Researcher: How does an antibody grip a site where greasy side chains lie among charged and polar ones? The target is a VapC family toxin of a type II toxin-antitoxin system, from a Candidatus Woesearchaeota archaeon, and the binder is an Fv.

Target: MVMIYIVDTHAWIEYFQAGKKAPLLKKLFDSQADKFVTMECSLAELRGYALRNNADFNSLYNIVISNSLIFPVLRDQWINAAKIKHDIRKIKPKFGLMDAILVAKQRELKCKIISGDYDFKNLKDILYLGD

Starting design: VH: EVQLVESGGGLVQPGGSLRLSCAASGYTLSSNRMHWVRQAPGKGLEWVGYNIPGKGKTNYNEKFKGRFTISSDKSKNTAYLQMNSLRAEDTAVYYCSRRSDDVDLAYWGQGTLVTVSS VL: DIQMTQSPSSLSASVGDRVTITCRASQAVTVFLAWYQQKPGKAPKLLIYSSKYLATGVPSRFSGSGSGTDFTLTISSLQPEDFATYYCQESFGQTYTFGQGTKVEIK

Structure prediction before any mutation:
Amino acid sequence: MVMIYIVDTHAWIEYFQAGKKAPLLKKLFDSQADKFVTMECSLAELRGYALRNNADFNSLYNIVISNSLIFPVLRDQWINAAKIKHDIRKIKPKFGLMDAILVAKQRELKCKIISGDYDFKNLKDILYLGD
Amino acid sequence: EVQLVESGGGLVQPGGSLRLSCAASGYTLSSNRMHWVRQAPGKGLEWVGYNIPGKGKTNYNEKFKGRFTISSDKSKNTAYLQMNSLRAEDTAVYYCSRRSDDVDLAYWGQGTLVTVSS
Amino acid sequence: DIQMTQSPSSLSASVGDRVTITCRASQAVTVFLAWYQQKPGKAPKLLIYSSKYLATGVPSRFSGSGSGTDFTLTISSLQPEDFATYYCQESFGQTYTFGQGTKVEIK
């Protein structure tokens, strides 16, 4: 059965830095059994990471597109994400708009989000990389 | 801009072999999957398979597994389709196609004709 | 293996008509479905990817919809240059399958 995963910025950074969970991510990507999605808003966050860390964004971008497909964020998805953010902030007060976009797409695709970000911990259908 | 040029097509006898090349130019950030797709005269499109350059990983349409081998040379930005034990039914235009950031089979060459006949 | 069935196999329509082509998958492919246009003697050209996203440079009269097993390509106002064969193609699994094609002829 083919699984679909949305990979968030935190998970990509974990992979780039060869962190504790990077071997798990490598195994998932290398299997070629599943589909991986990166929302285009995560690319902006990855560029921010690259600027802060004086890293080569083109190299990071190449890793992302080698292992996932980029999905655009449409106007209605931006607007819907504001409602999702509002609702989730009742239990995760720092939940961001970019994270809410991933949740909007997750609900559309009925898939999981891969993240080590604490704001995703204990949310529905998360492959959590923390702990 | 991405350009793909296929070469190596021609006339070959049944049982023969042929190697097609697909030279890619124009830089893209996507450096993965190089696909082959064929189209018999008057027929529809049929996916042959892909290779991930530099990785040695391939996936094939099961119909061609064992007779066709897809490979690549990353240093030359070129993909190859080795076809063995050719049959008349393999007569087709063979296209190479490259994945974009958003979708497989985004960029296409103009194709090269393979004719298998005695 | 996933089977992709297009309907109709061919159609004739007038300039300005709304044209609808359907594609049905034998198994769910979620949204991993693309549409291609092919003119005689030319390579296929990508029109729509991931069910509904318009490829760069494709006129806005083309649109796509669907999820799961049933997908639709719509041309809102047919133009003379839209004479072509249209293919759907799934990319959900390990192998990829094209529909058999739909030939669109202009009256």

Modeller: It has to cover the nonpolar surface while finding partners for the polar groups it buries. Every structure and change in binding here is a computed prediction, not an observation. Numbering is sequential along each chain. Residues marked heavy or light are the binder's, and the rest are the target's. Initially, the light chain lies over I4, K35 and F71, while the heavy chain reaches Q32, Y61, I65 and I70.

Researcher: Which direction does binding move with heavy V103I?

Modeller: Sharply downward, by prediction. The valine, in CDR-H3, only grazes L69. Isoleucine makes no lasting contact, and the backbone hydrogen bond between heavy D101 and target I70 disappears. The extra bulk may shift the loop. The starting sequence remains the working design.

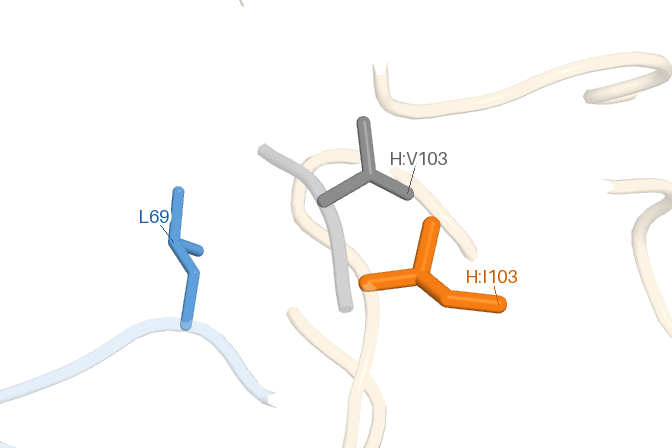
Heavy V103I beside target L69, with the old side chain gray, the new one orange and target residues blue. Only one of the repeated predictions is pictured each time, with dashes for its possible hydrogen bonds; only those that persist from model to model count as bonds in the text.

Researcher: Does the light G93S variant retain less affinity than the working design?

Modeller: No, it is predicted to hold more. The glycine, in CDR-L3, brushes V2, and serine has no consistent contact, so the contacts don't explain the gain. Serine might restrain a flexible loop. Light G93S joins the working design.

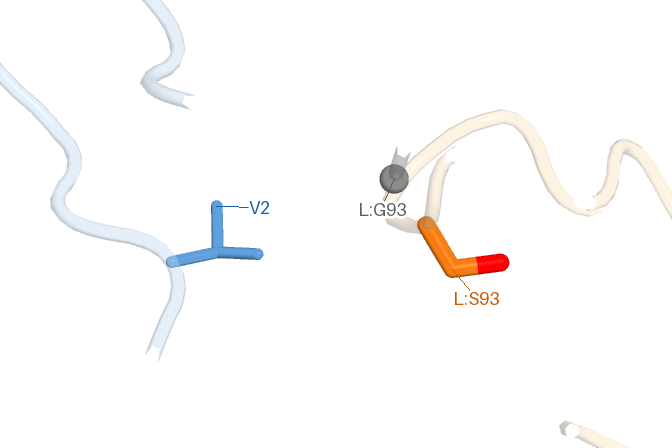
Light G93S near target V2.

Researcher: Tell me whether heavy L29K with heavy R99Y affects binding.

Modeller: It seems to: predicted binding weakens greatly. Heavy L29 in CDR-H1 rests against Y61, and heavy R99 in CDR-H3 against L69. The variant has no reliable pose, so I can't describe new contacts or blame either replacement alone. Both are dropped.

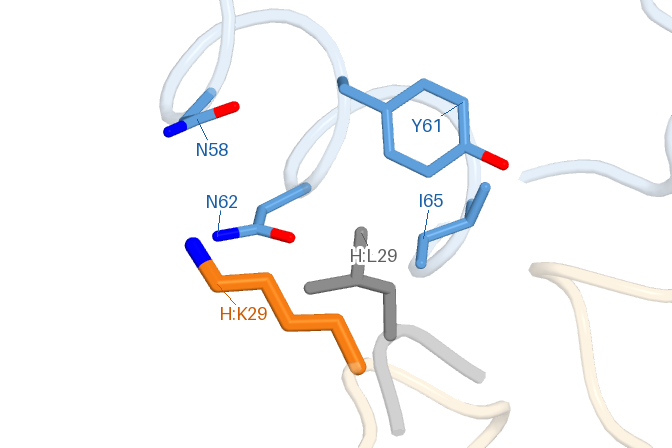
Heavy L29K overlaid on the working design's pose, with target N58, Y61, N62 and I65.

Researcher: Which way does binding go with heavy L29A and light K52A?

Modeller: Downward, in the model. Alanine at heavy 29 gives up the packing on Y61 and only skims N62. In CDR-L2, the other alanine removes a salt bridge to E108, though also a like charge near K105. Either lost attraction could matter, and neither replacement is kept.

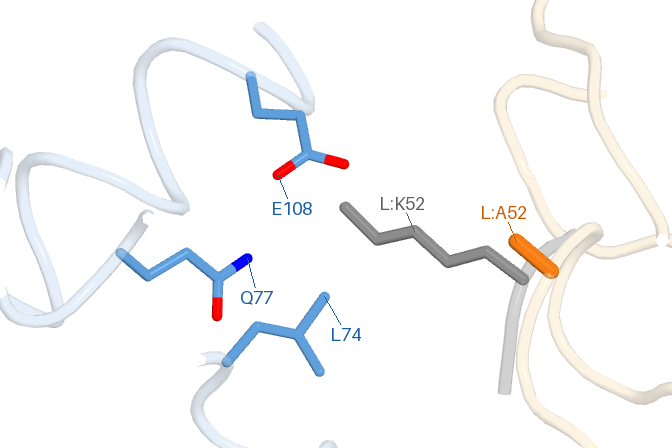
Light K52A with target L74, Q77 and E108.

Researcher: Is any affinity lost with light F92M?

Modeller: No, predicted affinity is about the same. Methionine lies against V2 and I4 just as phenylalanine does, suggesting that this CDR-L3 position can use a long nonpolar side chain in place of a ring. The working design keeps phenylalanine.

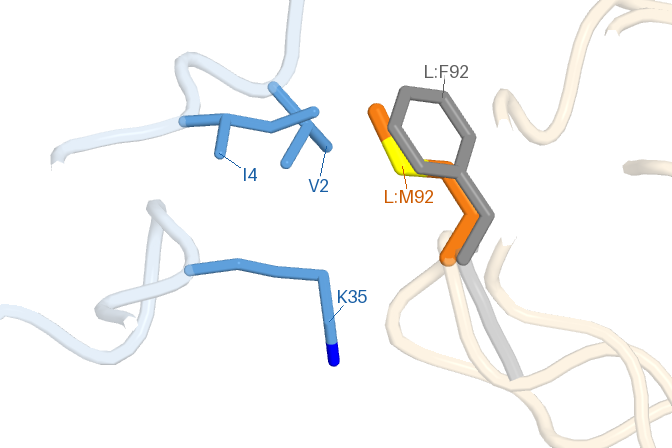
Light F92M with target V2, I4 and K35.

Researcher: Does light S91G affect binding?

Modeller: It doesn't appear to, by prediction. This CDR-L3 residue hydrogen-bonds to K35 through its backbone, which glycine can do equally well. Heavy L29 also picks up contact with I65, without a net benefit. Serine stays.

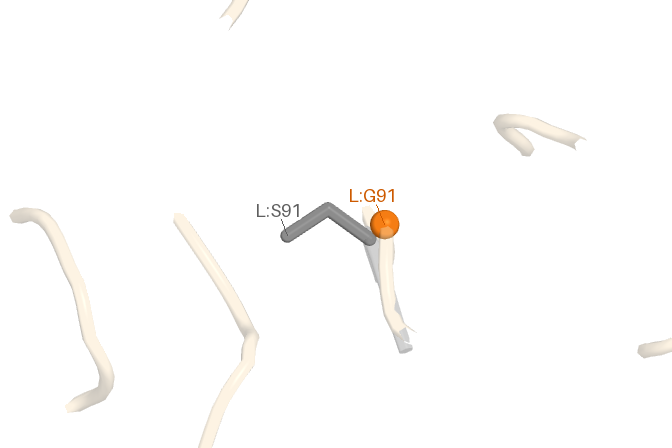
Light S91G, with no target residue close enough to be drawn.

Researcher: Where does light F32R take binding?

Modeller: Steeply downward, as computed. The CDR-L1 phenylalanine nestles against I4, K35 and F71, and with arginine no trustworthy pose emerges. A positive charge probably suits neither the nonpolar surface nor the neighbouring lysine. Phenylalanine stays.

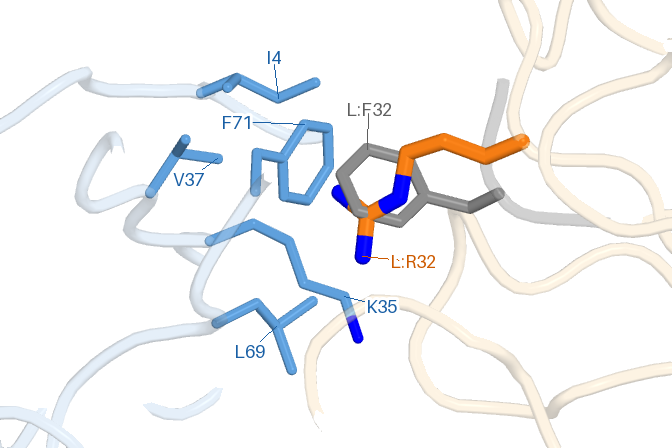
Light F32R with target I4, K35, V37, L69 and F71.

Researcher: Does the variant with heavy I52L and light Y96D retain less affinity?

Modeller: Yes, far less is expected. Heavy I52 in CDR-H2 has only glancing contact with Q32, and light Y96 in CDR-L3 has no regular target partner, so contacts explain little. The variant's pose is uncertain. Light 96 commonly helps the antibody chains pair, which a charge could disturb, but the replacements aren't separated. Both are discarded.

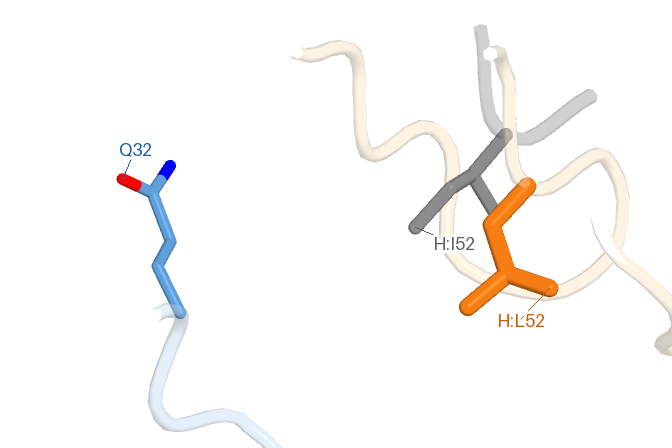
Heavy I52L beside target Q32.

Researcher: Tell me whether heavy D102T changes binding.

Modeller: It seems to: predicted binding improves greatly. The CDR-H3 aspartate hardly reaches L69 and I70, whereas threonine settles against I70. An uncharged side chain with a methyl group plausibly suits this greasy strand better than a carboxylate, which is costly to strip of water. Elsewhere, heavy Y50 gains a hydrogen bond to Q32, and heavy K57 a salt bridge to D30. The working design takes the threonine.

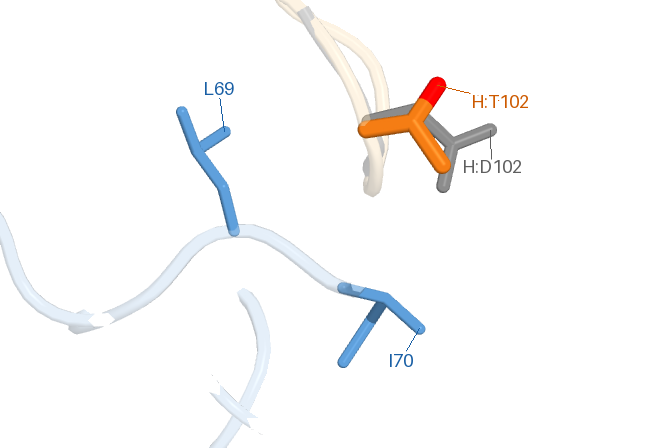
Heavy D102T with target L69 and I70.

Researcher: Which direction does binding move with light T30S and light Q94F?

Modeller: Upward, the model predicts. Serine in CDR-L1 loosens the contact with I4. In CDR-L3, phenylalanine trades a hydrogen bond to the Q32 backbone for packing across V2, A33, D34 and K35. The heavy chain rearranges too: heavy R33 and heavy I52 engage Q32, and heavy K57 reaches the S31 backbone, while the new bonds from the previous variant lapse. The ring's broad coverage is a plausible cause, though it isn't isolated. Both replacements are carried forward.

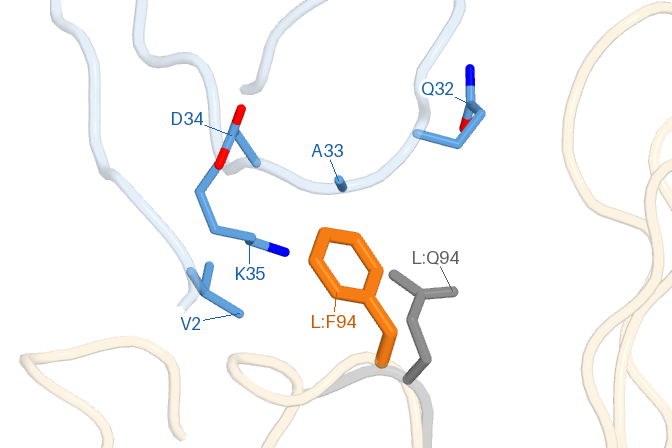
Light Q94F with target V2, Q32, A33, D34 and K35.

Researcher: Do heavy T102D and light F92L together leave less affinity?

Modeller: Yes, much less in the prediction. Restoring aspartate undoes the packing on I70, while leucine keeps V2 and I4 but loses K35. The earlier gain from threonine alone makes its reversal the likely main cause, with leucine's share unknown. Neither is adopted.

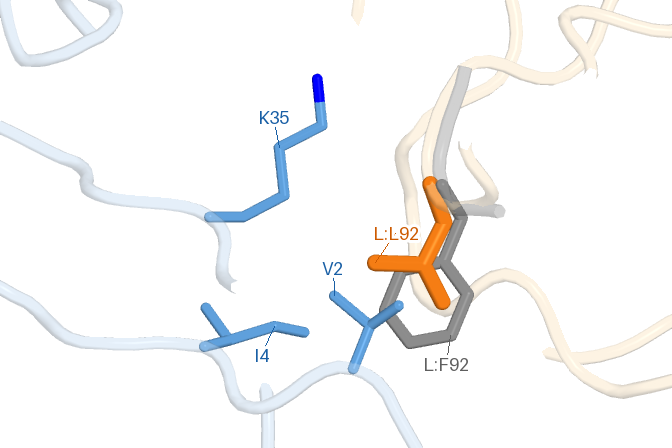
Light F92L with target V2, I4 and K35.

Researcher: Does pairing light F32V with light S91T affect binding?

Modeller: It seems to: modelled binding weakens severely. Valine loses the ring's hold on I4, K35, L69 and F71, while threonine preserves the backbone bond to K35. Together with the arginine result, this suggests that light 32 needs to be both large and nonpolar, although threonine may contribute to the loss. The working design is unchanged.

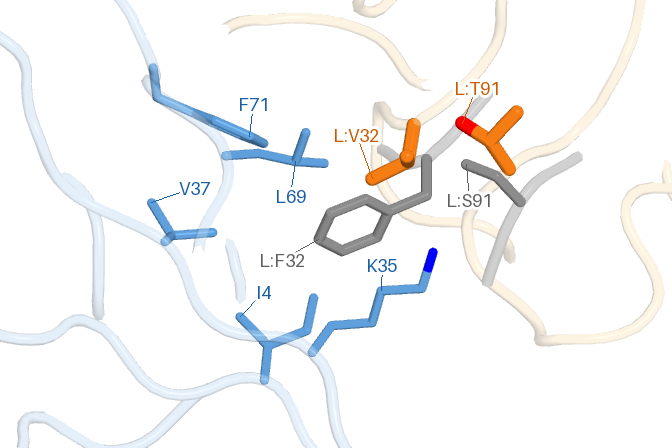
Light F32V and light S91T with target I4, K35, V37, L69 and F71.

Researcher: Which way do heavy I52V and heavy D101A move binding?

Modeller: Nowhere much; the prediction stays about flat. Valine draws back from Q32. Alanine, in CDR-H3, loses the hydrogen bond to Y61 but keeps the packing on I65 and the backbone bond with I70. The backbone may matter more than the carboxylate there, unless the replacements offset each other. Neither is kept.

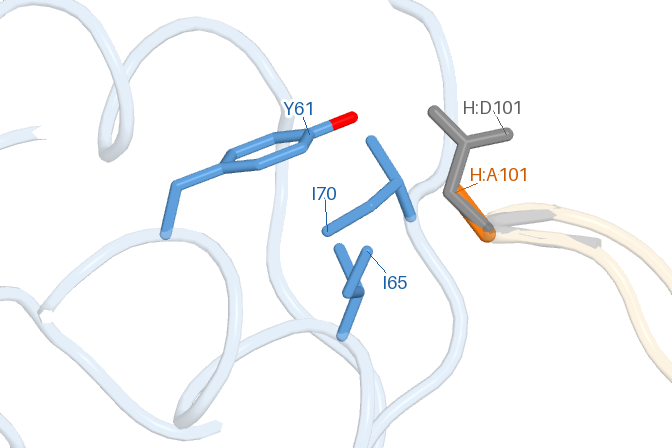
Heavy D101A with target Y61, I65 and I70.

Researcher: Does the light Y53D variant retain less affinity?

Modeller: Yes, it is predicted to retain less. The CDR-L2 tyrosine covers P72 and L74 and hydrogen-bonds to K105. Aspartate might seem a partner for that lysine, but it forms no salt bridge and scarcely reaches the nonpolar pair. Light Y49 and light S50 also lose contact with P72 and F71, respectively. The ring's reach seems more useful than a charge, and tyrosine stays.

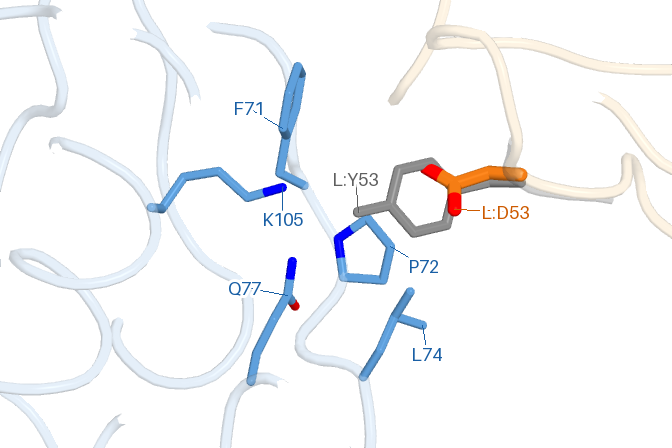
Light Y53D with target F71, P72, L74, Q77 and K105.

Researcher: Tell me whether heavy V103L affects binding.

Modeller: It seems to: computed binding weakens greatly. Leucine does pack against L69, but heavy L29, heavy I52 and heavy K57 lose contacts with I65, Q32 and S31, respectively. As with isoleucine, a larger side chain appears to unsettle the heavy chain's fit, so one new contact is a poor trade. Valine stays.

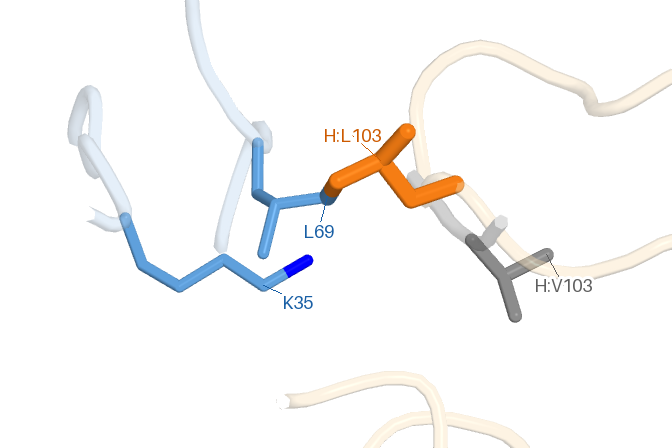
Heavy V103L with target K35 and L69.

Researcher: Which design comes out best overall?

Modeller: The one carrying heavy D102T with light T30S, G93S and Q94F. It is predicted to bind far better than the start, and its modelled interface is confident.

Final design: VH: EVQLVESGGGLVQPGGSLRLSCAASGYTLSSNRMHWVRQAPGKGLEWVGYNIPGKGKTNYNEKFKGRFTISSDKSKNTAYLQMNSLRAEDTAVYYCSRRSDTVDLAYWGQGTLVTVSS VL: DIQMTQSPSSLSASVGDRVTITCRASQAVSVFLAWYQQKPGKAPKLLIYSSKYLATGVPSRFSGSGSGTDFTLTISSLQPEDFATYYCQESFSFTYTFGQGTKVEIK

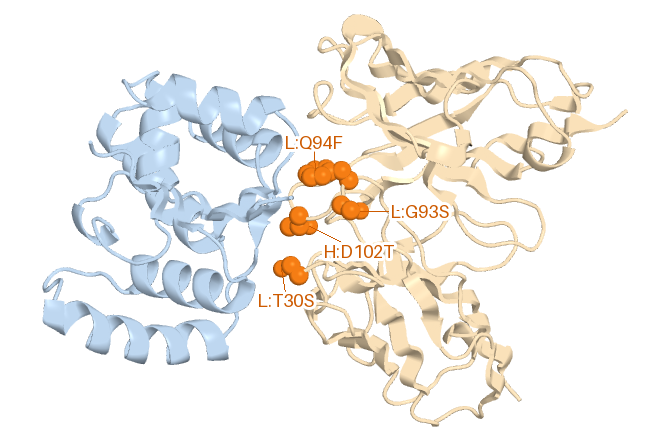
The final complex, with the target pale blue, the binder pale orange and side chains that differ from the start as orange spheres.

Researcher: What does this target want from a binder?

Modeller: The predictions favor broad nonpolar coverage from the light chain: a ring at light 32 over I4, K35, L69 and F71, and tyrosine at light 53 spanning P72, L74 and K105. Light 92 takes phenylalanine or methionine against V2 and I4. Phenylalanine at light 94 probably helps, and serine is preferred to glycine at light 93.

On the heavy chain, they favor threonine at 102 against I70, valine at 103, and probably leucine at 29 near Y61 and I65. Polar contacts surround this packing, including heavy R33 with Q32 and heavy D104 with K35, though their individual worth is untested. Heavy 101 and light 91 bond through their backbones and seem to tolerate smaller side chains.

The predictions argue against charge at light 32, aspartate at light 53 or heavy 102, a small side chain at light 32, and extra bulk at heavy 103.